# Mutations in a nanobody designed against an MqsA family antitoxin

The target is a bacterial type II toxin-antitoxin system MqsA family antitoxin.

Target sequence: MKCVICKQGQTHSGMTSVILERGKTTVVIKDVPAEVCENCGEYYLSEEVTEKVQELAEQAVRHGVEIEVLRYAA

Starting nanobody, numbered sequentially along the chain: ELQLVESGGGLVQAGGSLTVSCAASGRFFILQGMGWSRQAPGKERELVAGITSRGRTVYADTVKGRFTISRDNAKNTLYLQMNSLKPEDTAMYYCAAPGQSPSYPYEEYWGQGTQVTVSG

In silico complex, binder last:
Amino acid sequence: MKCVICKQGQTHSGMTSVILERGKTTVVIKDVPAEVCENCGEYYLSEEVTEKVQELAEQAVRHGVEIEVLRYAA
Amino acid sequence: ELQLVESGGGLVQAGGSLTVSCAASGRFFILQGMGWSRQAPGKERELVAGITSRGRTVYADTVKGRFTISRDNAKNTLYLQMNSLKPEDTAMYYCAAPGQSPSYPYEEYWGQGTQVTVSG
Repeated sequence: MKCVICKQGQTHSGMTSVILERGKTTVVIKDVPAEVCENCGEYYLSEEVTEKVQELAEQAVRHGVEIEVLRYAA
Repeated sequence: ELQLVESGGGLVQAGGSLTVSCAASGRFFILQGMGWSRQAPGKERELVAGITSRGRTVYADTVKGRFTISRDNAKNTLYLQMNSLKPEDTAMYYCAAPGQSPSYPYEEYWGQGTQVTVSG
């Protein structure tokens, strides 16, 4: 698809790291399936992937740490 | 889910400056790209500026050197500093973020906009 941030590149299927913040906790989720813009490198997640990413982040926040790093397909 | 609320618009004289803001909220703030677009009456919406999840910025040629996009991740707020404003900058300014559904026509999510009017 056409990138909505730069309006110049096309996106392609790939993998990305996604960062989420809630309160004082930062969660980094690696190897997330995404569309990635060839021009600016921005990523886009499907609704299904977004829901799983949010679920993983919710579990990580309950651990009570400042930062946690996960893999999407663990 | 994602909510975008623009503010800071108003009337300003040519040559003046104005900062508009966009508050973003949701269940989690996914650190993802955001941007500013504008639409003047009778014209198509156009990109003004964008910032990626990694902090790379993009500007329309018509605003380069005059406008600066930035974001404050701690406050989940996107900013657009507009300097050396011209009457042709008059438009409704929208904060935009990407849609999440690749199977539906991809549309930007945006707020109701904030009006910027440059007189002079």

All structures and binding outcomes here are computed rather than measured.

Step 1. The variant combining Gln32 to Asn and Tyr106 to Val is assessed as beneficial to predicted binding. In CDR1, the shorter Asn32 keeps the hydrogen bond to the backbone of target Tyr43 and adds one to target Glu42. In CDR3, Val106 rests against target Met1, as the tyrosine did. Binder Phe29 also takes over from Phe28 against target Leu20 and Arg22. The added bond may explain the gain, although neither mutation is tested alone. This variant becomes the running best.

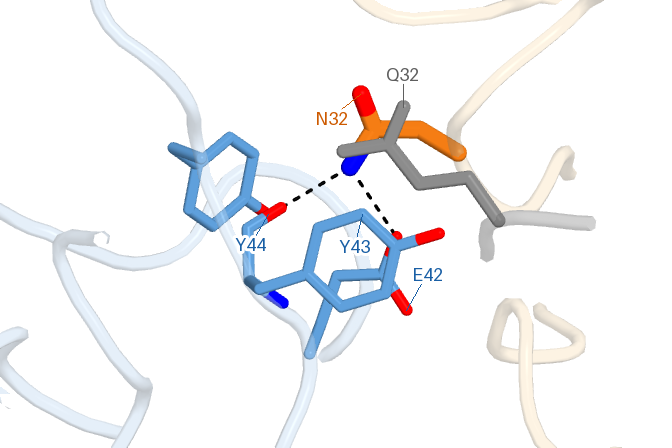
Gln32 to Asn beside target Glu42, Tyr43 and Tyr44, with the old side chain gray, the new one orange and target residues blue. These views use one predicted model apiece and draw its polar contacts as dashes; only those that persist from model to model count as bonds in the text.

Step 2. Incorporating Asn32 to Leu and Tyr104 to Glu is predicted to reduce affinity sharply. The leucine side chain cannot form hydrogen bonds, and those to target Glu42 and Tyr43 disappear. In CDR3, Glu104 finds no stable partner where the tyrosine lay against target Met1. Either loss could contribute, and both mutations are dropped.

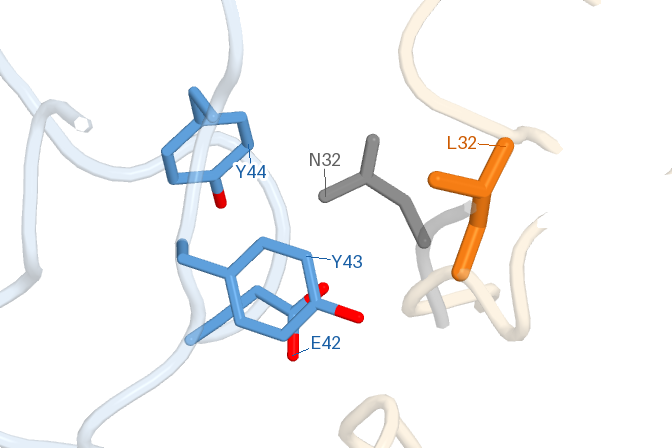
Asn32 to Leu beside target Glu42, Tyr43 and Tyr44.

Step 3. The expected effect of Phe28 to Asp, Arg54 to Lys, Pro102 to Tyr and Val106 to Leu is stronger binding. Whereas Pro102 met only target Glu47, Tyr102 spreads across target Met1, Glu35, Tyr44, Leu45 and Ser46, with a hydrogen bond between its backbone and that of Leu45. Leu106 adds nonpolar contact with target Val4 and Tyr44. In CDR2, Lys54 keeps the arginine's bonds to target Thr16 and Ser17 and also meets target Tyr43. The broader CDR3 packing plausibly outweighs placing Asp28 near the like charge of target Glu58. All four mutations are carried forward.

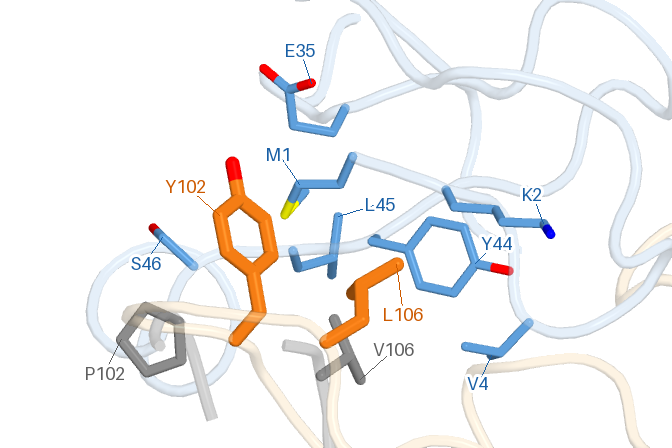
Pro102 to Tyr and Val106 to Leu among target Met1, Val4, Glu35, Tyr44, Leu45 and Ser46.

Step 4. Introduced into the running best, Asn32 to Leu, Ser53 to Met, Lys54 to Arg and Pro98 to Ala produce a large loss in modelled binding. The variant cannot be placed reliably on the target, so its contacts are unknown. Previously, Asn32 and Ser53 both bonded to target Glu42, and Pro98 covered target Val4, Ile5 and Tyr44. Removing polar partners from that carboxylate is one possible cause. The set is discarded.

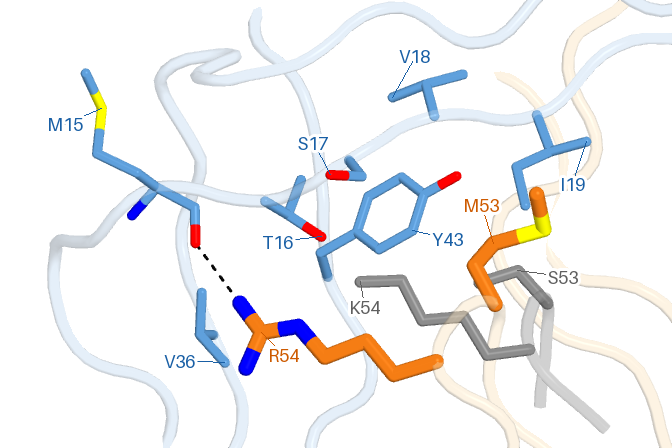
Ser53 to Met and Lys54 to Arg near target Thr16, Ser17, Ile19 and Tyr43.

Step 5. By the model's reckoning, the variant with Pro98 to Val and Tyr102 to Pro is a much weaker binder than the running best. Val98 retains target Val4 and Ile5 but loses Tyr44. Pro102 gives up the tyrosine's whole patch, including the backbone bond, and sits against target Glu51 and Gln54 instead. CDR1 contacts also shift, suggesting a disturbance beyond CDR3. Neither mutation is kept.

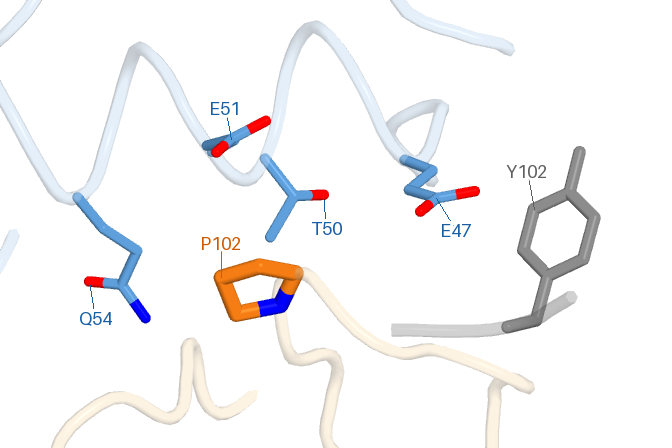
Tyr102 to Pro near target Glu47, Thr50, Glu51 and Gln54, with the old binder overlaid on the new pose.

Step 6. The combination of Leu31 to Val, Lys54 to Ser, Gln100 to Asn and Glu108 to Val is assessed as highly detrimental to predicted binding. Each side chain is shorter and appears to lose reach. Val31 leaves target Leu20, Ser54 loses the bonds to target Thr16 and Ser17, and Asn100 only grazes target Thr50 and Gln54. Uncharged Val108 still meets target Val4 but cannot keep the salt bridge to target Lys7. The running best stands.

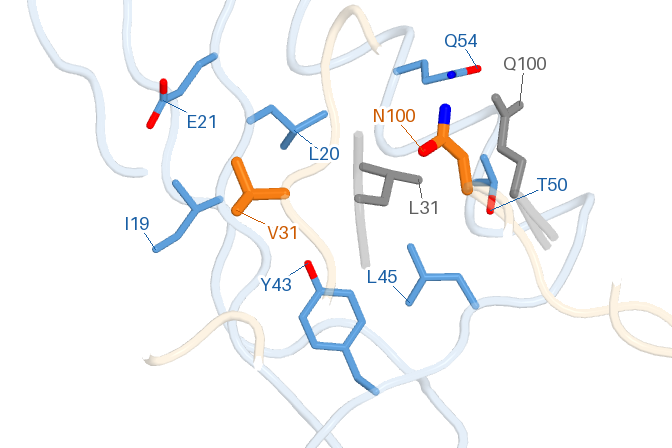
Leu31 to Val and Gln100 to Asn near target Leu20, Tyr43, Thr50 and Gln54.

Step 7. Incorporating Phe29 to Leu, Lys54 to Tyr, Ser101 to Thr and Leu106 to Tyr is expected to lower affinity greatly. Leu29 loses target Ala57 and only brushes target Leu20 and Arg22, while binder Gln100 leaves target Thr50. The other three mutated positions keep their partners, so the contacts do not readily explain so large a drop. The variant is set aside.

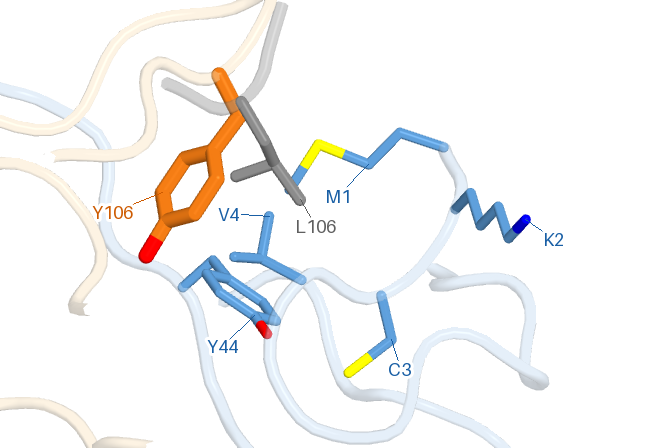
Leu106 to Tyr beside target Met1, Val4 and Tyr44.

Step 8. The predicted effect of Asn32 to Trp and Ser101 to Asp is weaker binding. Bulky Trp32 loses the hydrogen bonds to target Glu42 and Tyr43. Asp101 no longer touches target Glu47, perhaps because the two acids repel, and neighbouring binder Tyr102 loses its backbone bond to target Leu45. Neither mutation is retained.

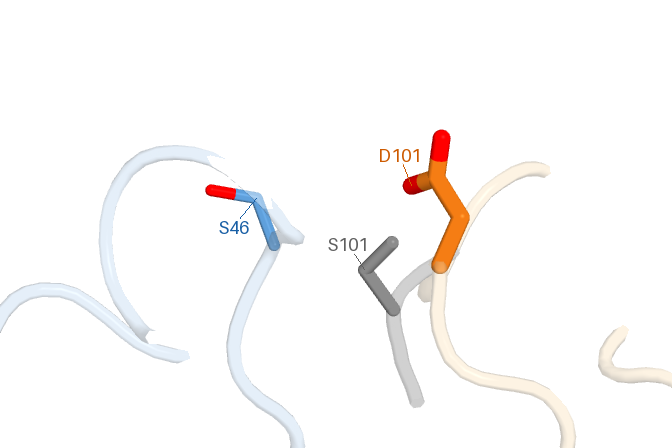
Ser101 to Asp near target Ser46, with the old binder overlaid on the new pose.

Step 9. Introduced into the running best, Ile30 to Leu, Ser53 to Asp, Arg56 to Leu and Ser101 to Asp produce a steep fall in computed binding. No dependable bound arrangement emerges, leaving only the old contacts as a guide. The aspartates replace serines that touched target Glu42 and Glu47, which suggests charge repulsion. The arginine that bonded to the backbone of target Asn39 is also gone. All four are dropped.

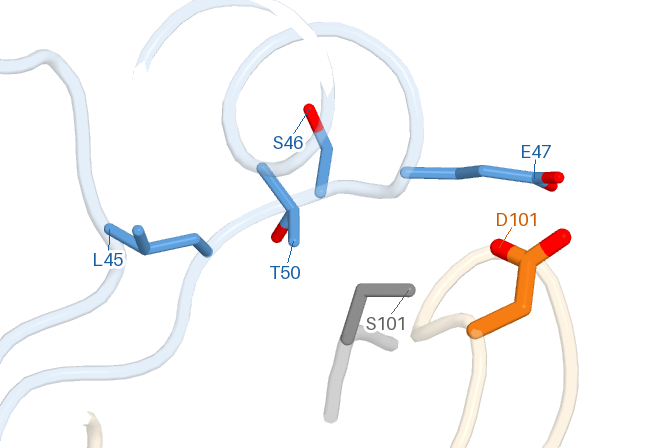
Ser101 to Asp near target Leu45, Ser46, Glu47 and Thr50, with the variant overlaid on the earlier design's pose.

Step 10. By the model's reckoning, the variant with Tyr102 to Pro and Leu106 to Tyr binds more weakly than the running best. Pro102 touches only target Glu47. Tyr106 keeps target Tyr44 and bonds to the backbone of target Leu45, but leaves target Met1 and Val4. The new bond apparently does not repay the lost packing, and the running best is unchanged.

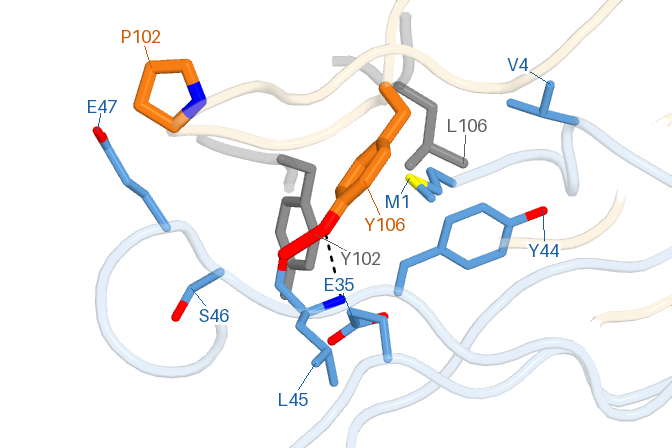
Leu106 to Tyr and Tyr102 to Pro among target Met1, Val4, Glu35, Tyr44, Leu45 and Glu47.

Step 11. Thr52 to Ala, assessed alone, is strongly detrimental to predicted binding. This CDR2 threonine lies against target Cys40 and Glu42, whereas alanine reaches only Glu42. The size of the loss suggests that a close fit here matters considerably. Threonine stays.

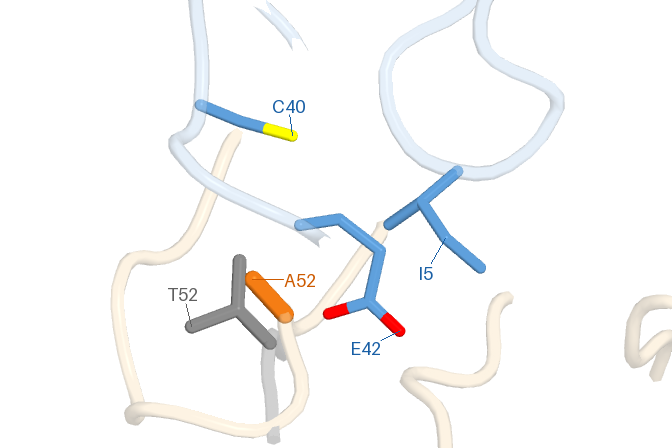
Thr52 to Ala beside target Ile5, Cys40 and Glu42.

Step 12. Incorporating Gly33 to Ser is predicted to cut affinity severely. The backbone of Gly33 forms a hydrogen bond with target Glu42, and the serine variant has no trustworthy placement on the target. So close an approach may leave no room for even a small side chain, or the loop may need glycine's conformational freedom. Glycine is retained.

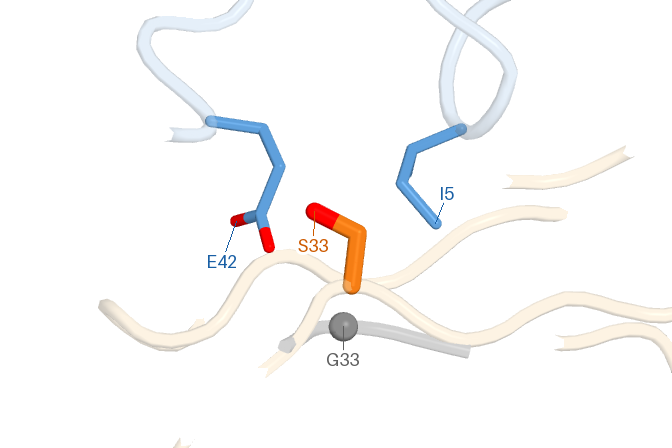
Gly33 to Ser near target Ile5 and Glu42, with the variant overlaid on the earlier design's pose.

Step 13. The expected effect of Gln100 to Leu is that binding stays about the same. Both side chains rest on target Thr50, and binder Ile30 gains a contact with target Glu21. This CDR3 position seems not to depend on the glutamine's amide. The running best keeps Gln100.

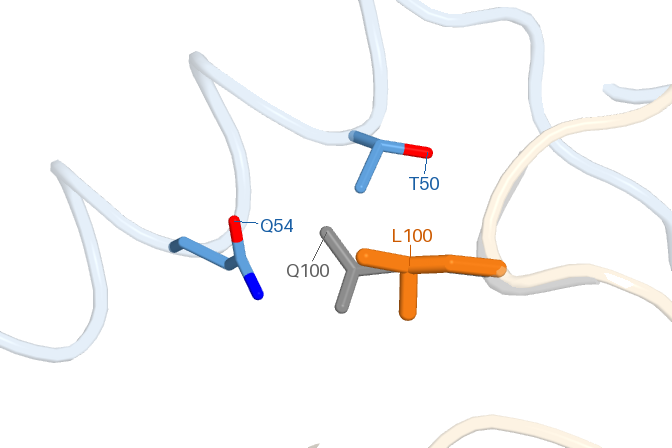
Gln100 to Leu beside target Thr50 and Gln54.

Step 14. Introduced into the running best, Phe29 to Leu, Lys54 to Leu, Tyr102 to Pro and Leu106 to Tyr produce a large loss in predicted binding. Leu29 meets only target Gln54, and Leu54 trades the bonds to target Thr16 and Ser17 for contact with target Ile19. Pro102 scarcely reaches target Glu47, while Tyr106 gains target Leu45 but loses Val4. Weakened CDR2 and CDR3 contacts probably add up, and the set is discarded.

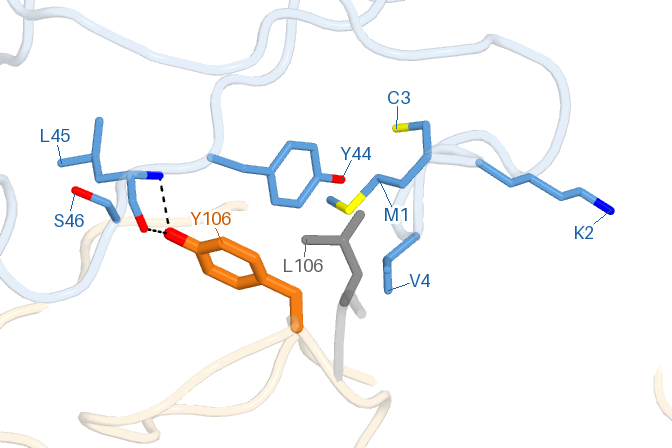
Leu106 to Tyr beside target Met1, Val4, Tyr44 and Leu45.

Step 15. By the model's reckoning, the variant with Phe29 to Leu alone is a stronger binder than the running best. Leu29 keeps target Leu20 and Arg22 and exchanges target Ala57 for Gln54. The smaller hydrophobic side chain may fit better where the target's strand meets its helix. The losses in steps 7 and 14 therefore probably reflect the accompanying mutations or their combination with this one. Leu29 is carried forward.

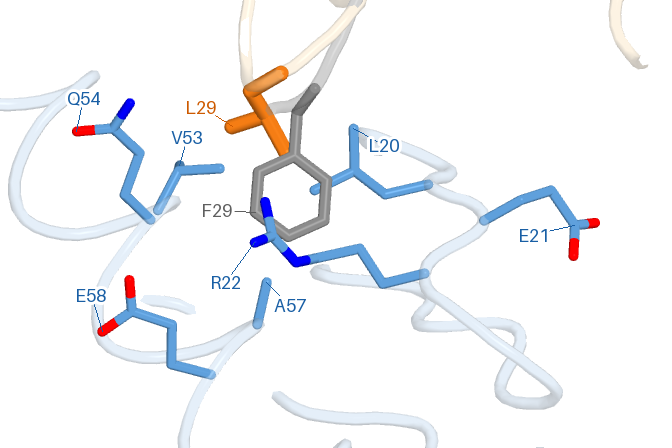
Phe29 to Leu among target Leu20, Arg22, Gln54 and Ala57.

Step 16. The pairing of Asp28 to Gly and Leu106 to Trp is assessed as very detrimental to modelled binding. Position 28 loses only a marginal contact with target Arg22. Trp106 gains target Met1 and Leu45 but leaves Val4, and binder Tyr102 loses target Met1 and Glu35. The large indole may crowd Tyr102, although a looser CDR1 could also contribute. Neither mutation is kept.

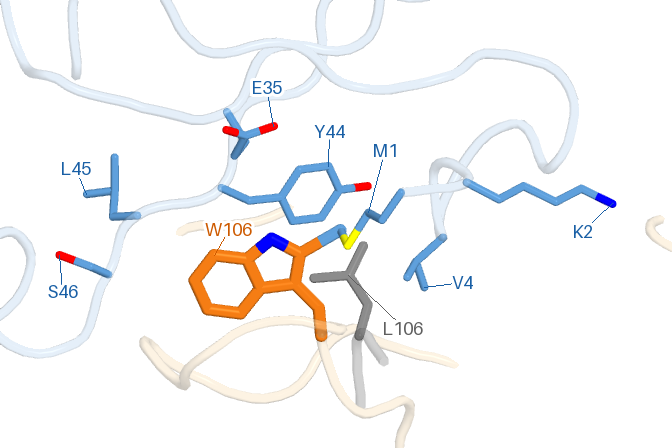
Leu106 to Trp among target Met1, Val4, Glu35, Tyr44 and Leu45.

The best design overall comes from step 15 and carries Phe28 to Asp, Phe29 to Leu, Gln32 to Asn, Arg54 to Lys, Pro102 to Tyr and Tyr106 to Leu. It is predicted to bind far better than the starting nanobody, with a confidently modelled interface.

Final sequence: ELQLVESGGGLVQAGGSLTVSCAASGRDLILNGMGWSRQAPGKERELVAGITSKGRTVYADTVKGRFTISRDNAKNTLYLQMNSLKPEDTAMYYCAAPGQSYSYPLEEYWGQGTQVTVSG

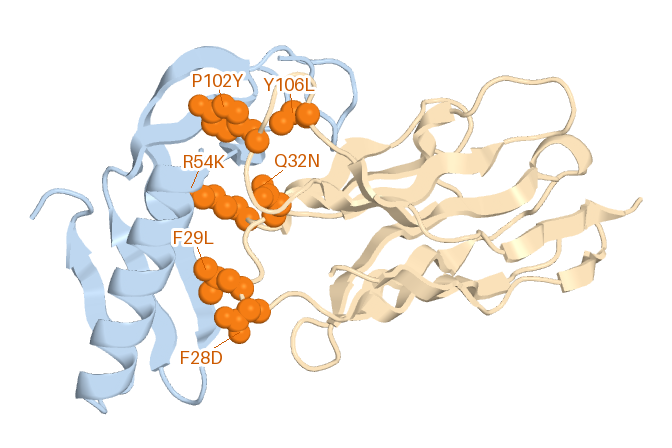
The whole final complex, with the target pale blue, the binder pale orange and side chains that differ from the start as orange spheres.

The predictions favor a binder that surrounds target Glu42 and Tyr43 with small, uncharged residues suited to close packing and hydrogen bonding: Asn32, Gly33, Thr52 and Ser53. Single mutations support Gly33 and Thr52, while the evidence for the other two comes from combinations. Around target Met1, Val4 and Tyr44, they favor hydrophobic CDR3 packing by Pro98, an aromatic Tyr102 and an aliphatic Leu106, although none is tested alone. Leucine is preferred to phenylalanine at binder position 29. Long, charged side chains complete the modelled interface, with Lys54 reaching target Thr16 and Ser17, Arg56 reaching target Asn39, and Glu108 pairing with target Lys7. Binder position 100 accepts glutamine or leucine.

The predictions argue against adding a side chain at binder position 33 or trimming Thr52. Less directly, they also disfavor hydrophobic residues at binder positions 32 and 53, aspartate at 53 or 101 beside the target's glutamates, proline at 102 and large aromatic rings at 106.